# Substitutions in a nanobody directed at a WYL domain-containing protein

Target, a WYL domain-containing protein (possibly a single domain of it): MPSPTYALFRKAILAEQQVTCVYERRYRELCPHVIGTNKNGEEAVLAWQFAGESSGPLPQWRCLKLANVSDASAREGRWHEGGSHRRTQDLRQQH

Starting binder, a nanobody (VHH): EVQLVESGGGLVQPGGSLRLSCAASGFTFSSYFMSWVRQAPGKGLEWVATINPDSSYIDYVDSVKGRFTISRDNAKKSLYLQMNSLRAEDTAVYYCAKSVEIGGYLLHAYRGQGTLVTVSS

Structure prediction before any mutation:
């Protein structure tokens, strides 16, 4: 059964809502795009971080393990589409 | 809206075979890697197999190599899993997943209710 955090992110993806949360002790402002499981079976979300705390430049893609997300909240706001990959997906760099 | 509908599960004895099917809609099926993931009772999700768009790249978890075959039919927007030599450890709900890679990260996005495979004497 999906976690409450999973359900919040799934709803936000479908509604194109922003999500704010804390992840690895940093406040994040995100547009979530894909939710699912990683290769280890852990629930995770691929999200475009457009603001909040970061050690490097923003905006940037993040893969957040849902078990490490706290204080998640969905809100209305500008939808950021992120970097586009409209072509065939390729796993060539899986190392 | 992405829809993935799994079918073909059932009760089978050890050593038996089943063929799972997944009907896909709401996205360009032929452009994406597709995967099977499974969840055994009381356990987390386990990746089972992945196939790329033209079926030139196929990979399996070690525990099913030589017994399971993933395939796809892009014209029918369908994904398949042929399961042979089934064992009790294969008992699980099986999910079809759209596999998405963005920014060097890969996730298996399942959406269906899955199909139950029970391997029992």
């Amino acid at each position: 059964m999906p976690s409450p955090t999973y359900a919040l992110f799934r709803k936000a993806i479908l509604a194109e809502q922003q999500v704010t949360c804390v992840y690895e002790r940093r406040y994040r402002e995100l547009c979530p795009h894909v939710i699912g499981t990683n290769k280890n079976g852990e629930e995770a979300v691929l999200a475009w971080q457009f603001a909040g705390e970061s050690s490097g430049p923003l905006p940037q893609w993040r893969c957040l393990k849902l078990a490490n997300v706290s204080d998640a909240s969905a809100r209305e706001g500008r939808w950021h589409e992120g970097g586009s990959h409209r072509r065939t997906q390729d796993l060539r760099q899986q190392h | 809206e992405v829809q993935l509908v799994e079918s073909g599960g059932g009760l089978v004895q050890p050593g038996g075979s089943l063929r799972l099917s997944c009907a896909a809609s709401g996205f360009t099926f032929s452009s994406y890697f597709m995967s099977w993931v499974r969840q055994a009772p009381g356990k987390g999700l386990e990746w089972v197999a992945t196939i790329n768009p033209d079926s030139s790249y196929i990979d399996y978890v070690d525990s099913v190599k030589g017994r399971f075959t993933i395939s796809r039919d892009n014209a029918k927007k369908s994904l398949y899993l042929q399961m042979n030599s089934l064992r009790a450890e294969d008992t699980a709900v099986y999910y079809c997943a759209k596999s998405v890679e963005i920014g060097g990260y890969l996730l298996h996005a399942y959406r269906g209710q899955g199909t139950l495979v029970t391997v029992s004497s």

The site centred on target strands carrying V34, I35, A44, V45, L46, W61 and C63, a largely hydrophobic surface, together with the polar T37 and N38. Target loops contributed K39 and the stretch from Q89 to L91. Residues are numbered sequentially along each chain, not by an antibody convention.

In the starting design, CDR3 covered the strands with V100, I102, Y105 and L107, and its H108 formed a backbone-to-backbone hydrogen bond with target T37. Binder F33, E101 and L106 met the target loop around L91, while framework residues L45 and W47 rested against target T37 and K39, respectively.

All structures and binding effects described here were predicted by computation, and none was measured. Each step was applied to the best design so far and compared with it.

## 1. I102F

I102F, in CDR3, gave a far poorer predicted binder. The isoleucine had rested against target L46 and W61, whereas the variant could not be placed on the target with confidence. Both side chains are hydrophobic, so the likely problem was shape: a rigid aromatic ring may not fit the space that the branched chain occupied.

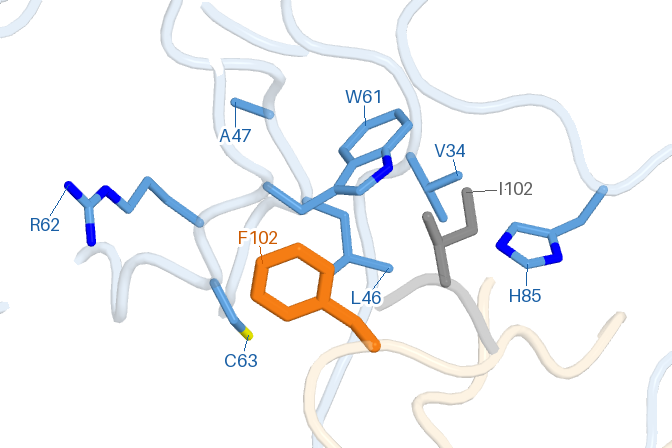
I102F overlaid on the earlier pose, with the old side chain in gray, the new one in orange and target residues, including L46, W61 and H85, in blue. These views use one predicted model apiece and draw its polar contacts as dashes; the text follows the consensus of the predictions, so the two can differ.

## 2. H108F

With H108F, in CDR3, predicted affinity increased greatly. Phenylalanine preserved the backbone hydrogen bond to target T37 and added contacts with target N38 and K39. Its nonpolar ring plausibly suited the aliphatic part of the lysine better than the more polar histidine did.

The binder also shifted. Its Y32 gained a hydrogen bond to the backbone of target D90, while its F33 left target L91 and its L45 left target T37. The benefit may therefore have come partly from repositioning. H108F was carried forward.

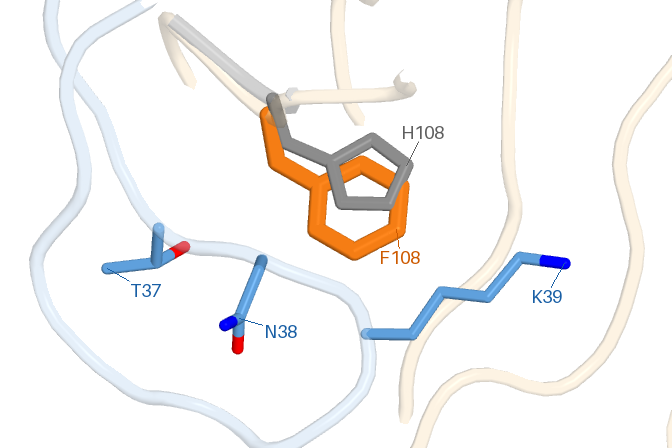
H108F beside target T37, N38 and K39.

## 3. G103R

G103R, in CDR3, was predicted to be very harmful. Glycine had only grazed target W61; arginine made fuller contact with it, and the binder moved. Accommodating so long and charged a side chain may have cost more than the added contact returned.

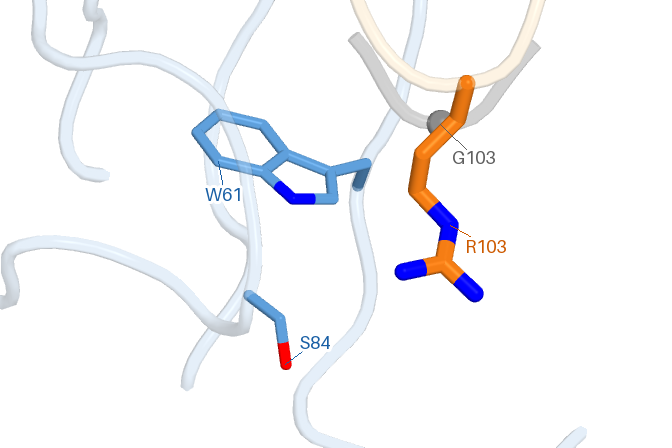
G103R with target W61 and S84.

## 4. F33W+P53Q+F108H

Predicted binding was sharply reduced by F33W+P53Q+F108H, which changed one residue in each CDR. Binder F33 had lightly brushed target Q89, and P53 had lacked a lasting partner. In a shifted pose, W33 met target L91 and Q53 hydrogen-bonded to target T88.

Binder H108 remained bonded to target T37 but lost the contacts with target N38 and K39, and binder R111 approached the likewise positive target R10. Reversing the substitution from step 2 was a plausible cause of the decline, although this combination did not isolate it.

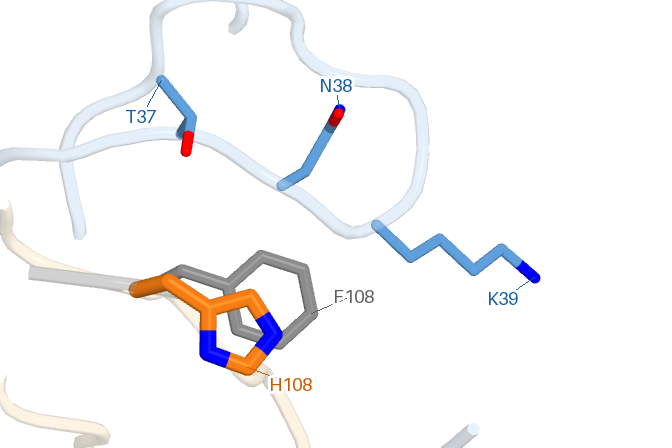
F108H with target T37, N38 and K39.

## 5. F33Q

F33Q, in CDR1, produced a much poorer predicted binder. Glutamine gave up only a marginal contact with target Q89, but the whole binder moved. Its Y32 lost the bond to target D90 and its L107 lost target I35, although its L106 reached target K39. The aromatic ring at position 33 may thus have mattered more for positioning the binder than for direct contact.

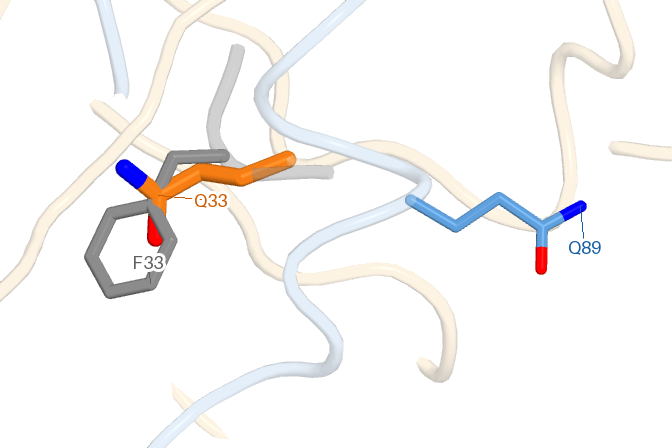
F33Q near target Q89.

## 6. Y32T

Predicted affinity decreased with Y32T, in CDR1. Tyrosine had hydrogen-bonded to the backbone of target D90, whereas threonine made no persistent contact. Threonine also carries a hydroxyl group, but probably on too short a side chain to span the gap. A new contact between binder Y105 and target W61 did not make up the difference.

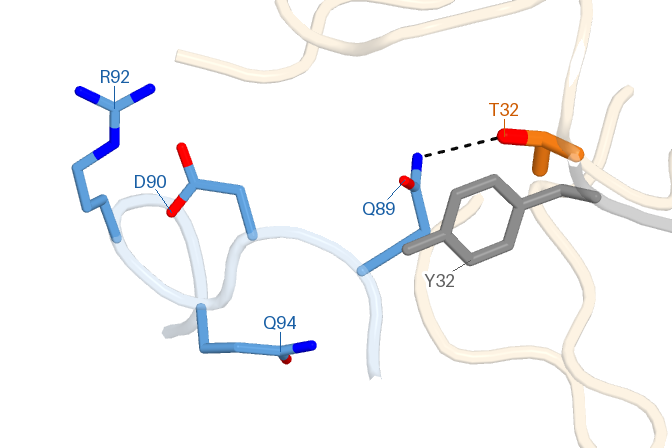
Y32T with target Q89, D90, R92 and Q94.

## 7. F33P+P53Q+A109P

F33P+P53Q+A109P was expected to hurt binding severely. The original residues had contributed little directly: F33 skimmed target Q89, A109 in CDR3 skimmed target I35, and P53 had no consistent contact. No reliable placement emerged for the variant, so contacts could not explain the result. Proline restricts the backbone and lacks an amide hydrogen, and either new proline might have distorted its loop.

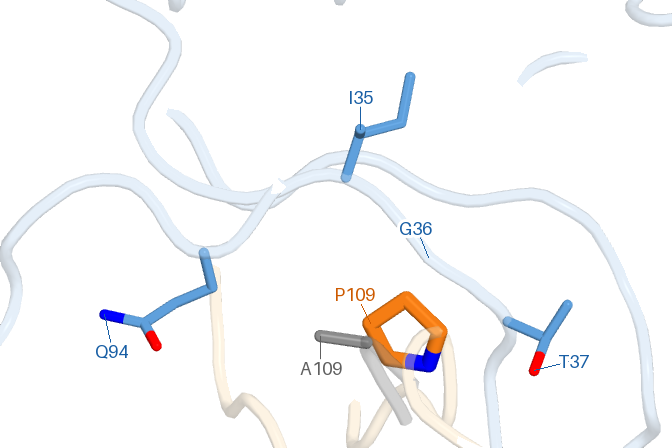
A109P superimposed on the earlier pose, with target I35, G36, T37 and Q94.

## 8. F33A

F33A reduced predicted binding. The binder settled differently, with alanine against target L91 in place of the faint phenylalanine contact with target Q89. Binder L45 and Y110 reached target T37, but Y32 lost its bond to target D90, and binder R111 came close to the like charge of target R10. As in step 5, removing the ring coincided with movement and loss of the Y32 bond, supporting a positioning role. The design with H108F alone remained the best so far.

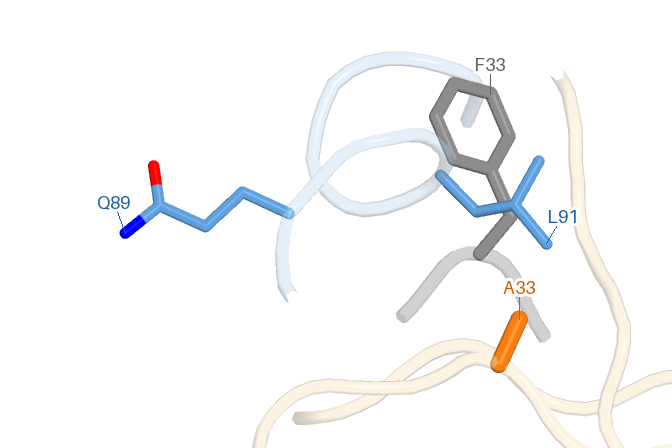
F33A with target Q89 and L91.

## 9. F33Y+P53Q+G103A

F33Y+P53Q+G103A yielded a better predicted binder. Neither Y33 nor Q53 contacted the target consistently, while A103 lay against target W61, which glycine had only grazed. A methyl group may have supplied hydrophobic contact without the bulk and charge of the arginine in step 3, and tyrosine kept position 33 aromatic. The gain could not be assigned to any one substitution. All three were carried forward with H108F.

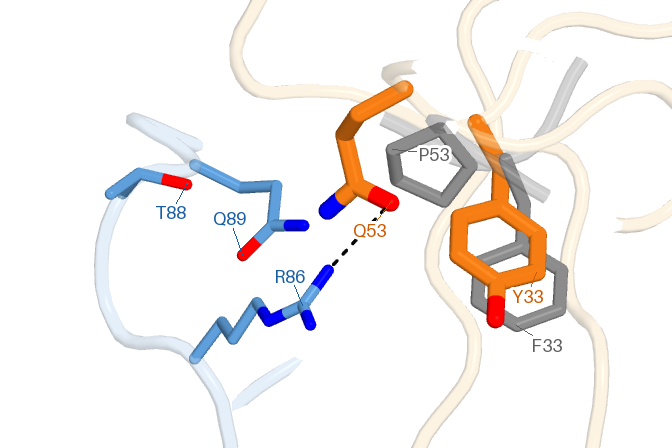
P53Q and F33Y with target R86, T88 and Q89.

## 10. A109L

Predicted binding was essentially unchanged by A109L. Alanine had made glancing contacts with target I35, G36 and Q94, and leucine made firmer ones with target V34 and Q94. The position appeared to have room for a larger aliphatic side chain without rewarding it, and the substitution was not retained.

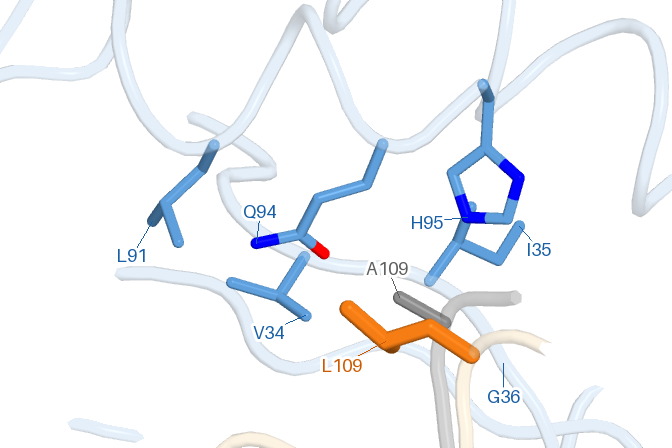
A109L among target residues including V34, I35, G36 and Q94.

## 11. G26H+Y32N+L107V

Predicted affinity decreased steeply with G26H+Y32N+L107V, and the variant had no dependable bound arrangement. Binder G26, in CDR1, had lacked any regular target contact. By contrast, Y32 had bonded to target D90, and L107 had nestled among target V34, I35, N38, A44, V45 and L46. Shortening these two side chains may have weakened both a polar link and the hydrophobic core, although the individual effects were not separated.

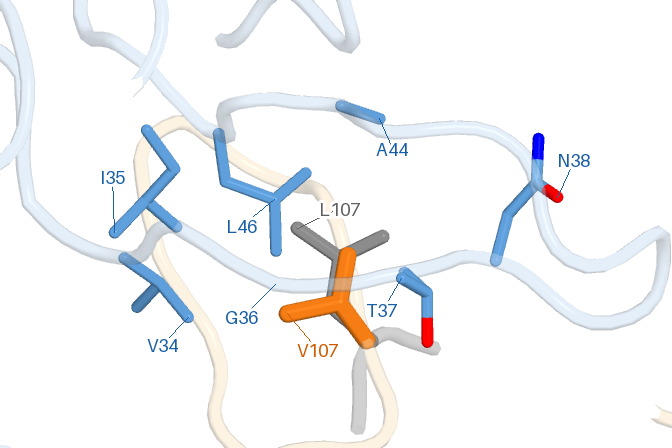
L107V overlaid on the earlier pose, with target residues including V34, I35, N38, A44 and L46.

## 12. A103G+F108H+A109P

A103G+F108H+A109P was predicted to be highly harmful. The binder adopted a different pose, in which CDR3 residues exchanged partners. Position 103 left target W61 and took over the backbone bond to target T37. Position 108 left target T37, N38 and K39 for weak contacts with target L91 and Q93, and P109 moved onto target L46 and W61. This arrangement presumably fitted the strands less well, but the two reversions and the proline could each have contributed.

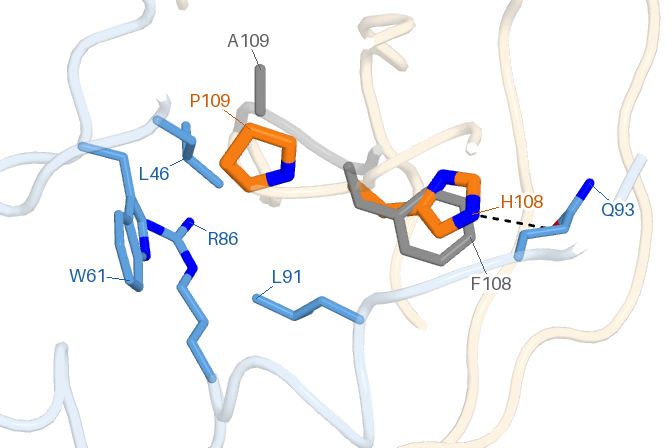
F108H and A109P, with the old binder superimposed on the new pose, near target L46, W61, R86, L91 and Q93.

## 13. I102V

I102V made the design a poorer predicted binder. Isoleucine had contacted target L46, W61 and H85. Valine, one carbon smaller, kept target W61 and gained target L91 but lost the other two. Together with step 1, this suggested a closely fitted space, for which phenylalanine was too bulky and valine too short.

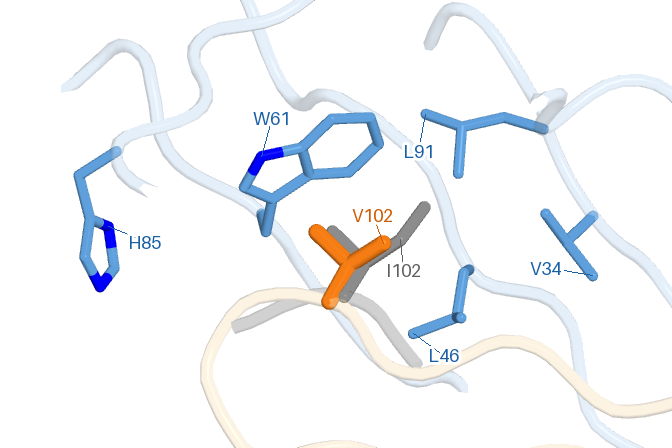
I102V with target V34, L46, W61, H85 and L91.

## 14. A109P

On its own, A109P greatly reduced predicted binding. Alanine had sat lightly against target I35, G36 and Q94, whereas proline lay against target L46, W61 and H85 in a different pose. Because leucine had been tolerated here, the likely cause was the backbone constraint of proline, directly beside the residue that bonded to target T37. The same effect may have contributed in steps 7 and 12.

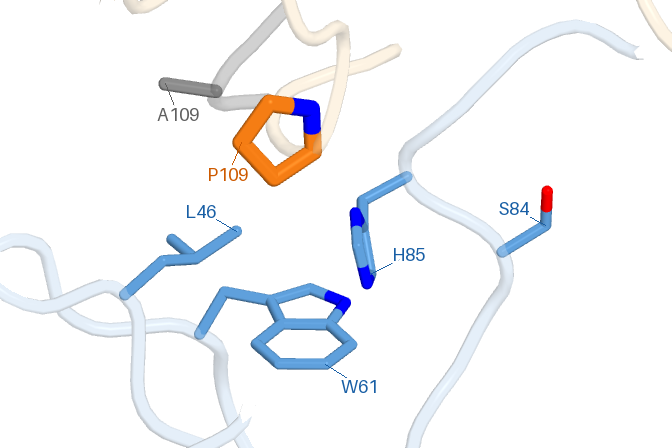
A109P, with the old binder overlaid on the new pose, beside target L46, W61, S84 and H85.

## 15. L107F

L107F was expected to hurt binding badly. Leucine had fitted among target V34, I35, N38, A44, V45 and L46, and with phenylalanine the binder's position became uncertain. The surrounding strands probably left too little room for a larger, flat ring. As at binder position 102, hydrophobicity alone did not appear sufficient.

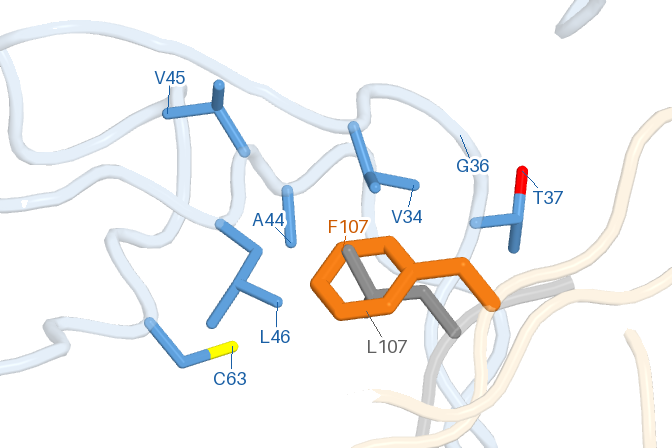
L107F among target residues including V34, A44, V45 and L46.

## 16. Y105M

Y105M, in CDR3, was predicted to be harmful. Methionine kept the tyrosine's contacts with target L46 and C63 and added target W61 and R62, so lost contacts did not explain the result. A rigid aromatic ring may have suited this surface better than a flexible chain, which gives up more freedom on binding.

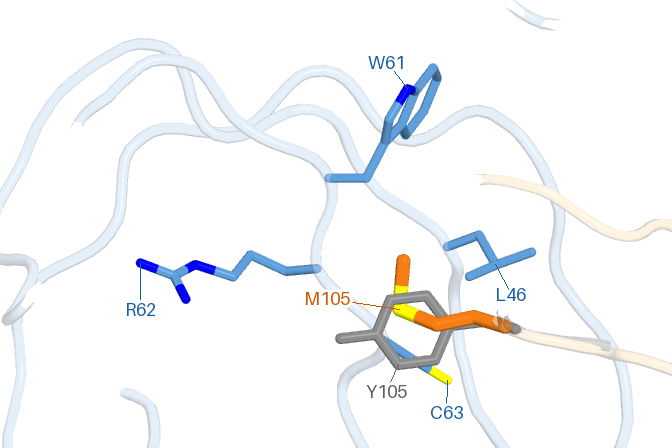
Y105M with target L46, W61, R62 and C63.

## Final design

The best design overall came from step 9 and carried F33Y+P53Q+G103A+H108F. It was a far better predicted binder than the starting nanobody, and its interface was modelled with moderate confidence.

Final sequence: EVQLVESGGGLVQPGGSLRLSCAASGFTFSSYYMSWVRQAPGKGLEWVATINQDSSYIDYVDSVKGRFTISRDNAKKSLYLQMNSLRAEDTAVYYCAKSVEIAGYLLFAYRGQGTLVTVSS

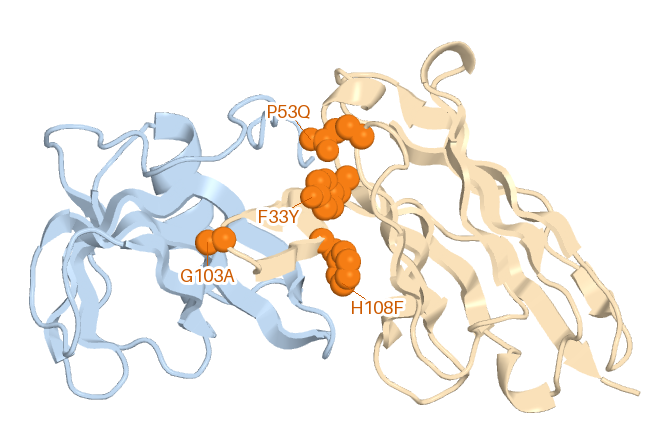
The final complex, with the target in pale blue, the binder in pale orange and the side chains that differ from the start as orange spheres.

## What the target favored

The predictions favored a CDR3 closely fitted to the target's hydrophobic strands. Branched aliphatic side chains carried the core: binder L107 among target V34, I35, N38 and A44 to L46, and binder I102 against target L46, W61 and H85. Aromatic rings were preferred nearby, with binder Y105 on target L46 and C63, and binder F108 on target N38 and K39 while its backbone bonded to target T37. Binder V100, L45 and W47 also made contacts but were never varied.

In CDR1, the predictions favored tyrosine at 32, long enough to reach the backbone of target D90, and phenylalanine or tyrosine at 33. A small residue suited binder position 103 beside target W61, although A103, Y33 and Q53 were predicted to help only as a group. Binder position 109 accepted alanine or leucine.

The predictions argued against phenylalanine at binder positions 102 and 107, shorter side chains at 32 and 102, loss of the ring at 33 or 105, arginine at 103, histidine at 108 and proline at 109. Added contact alone did not reliably raise predicted affinity; the favored designs combined a close fit with intact hydrogen bonds to the backbone of target T37 and D90.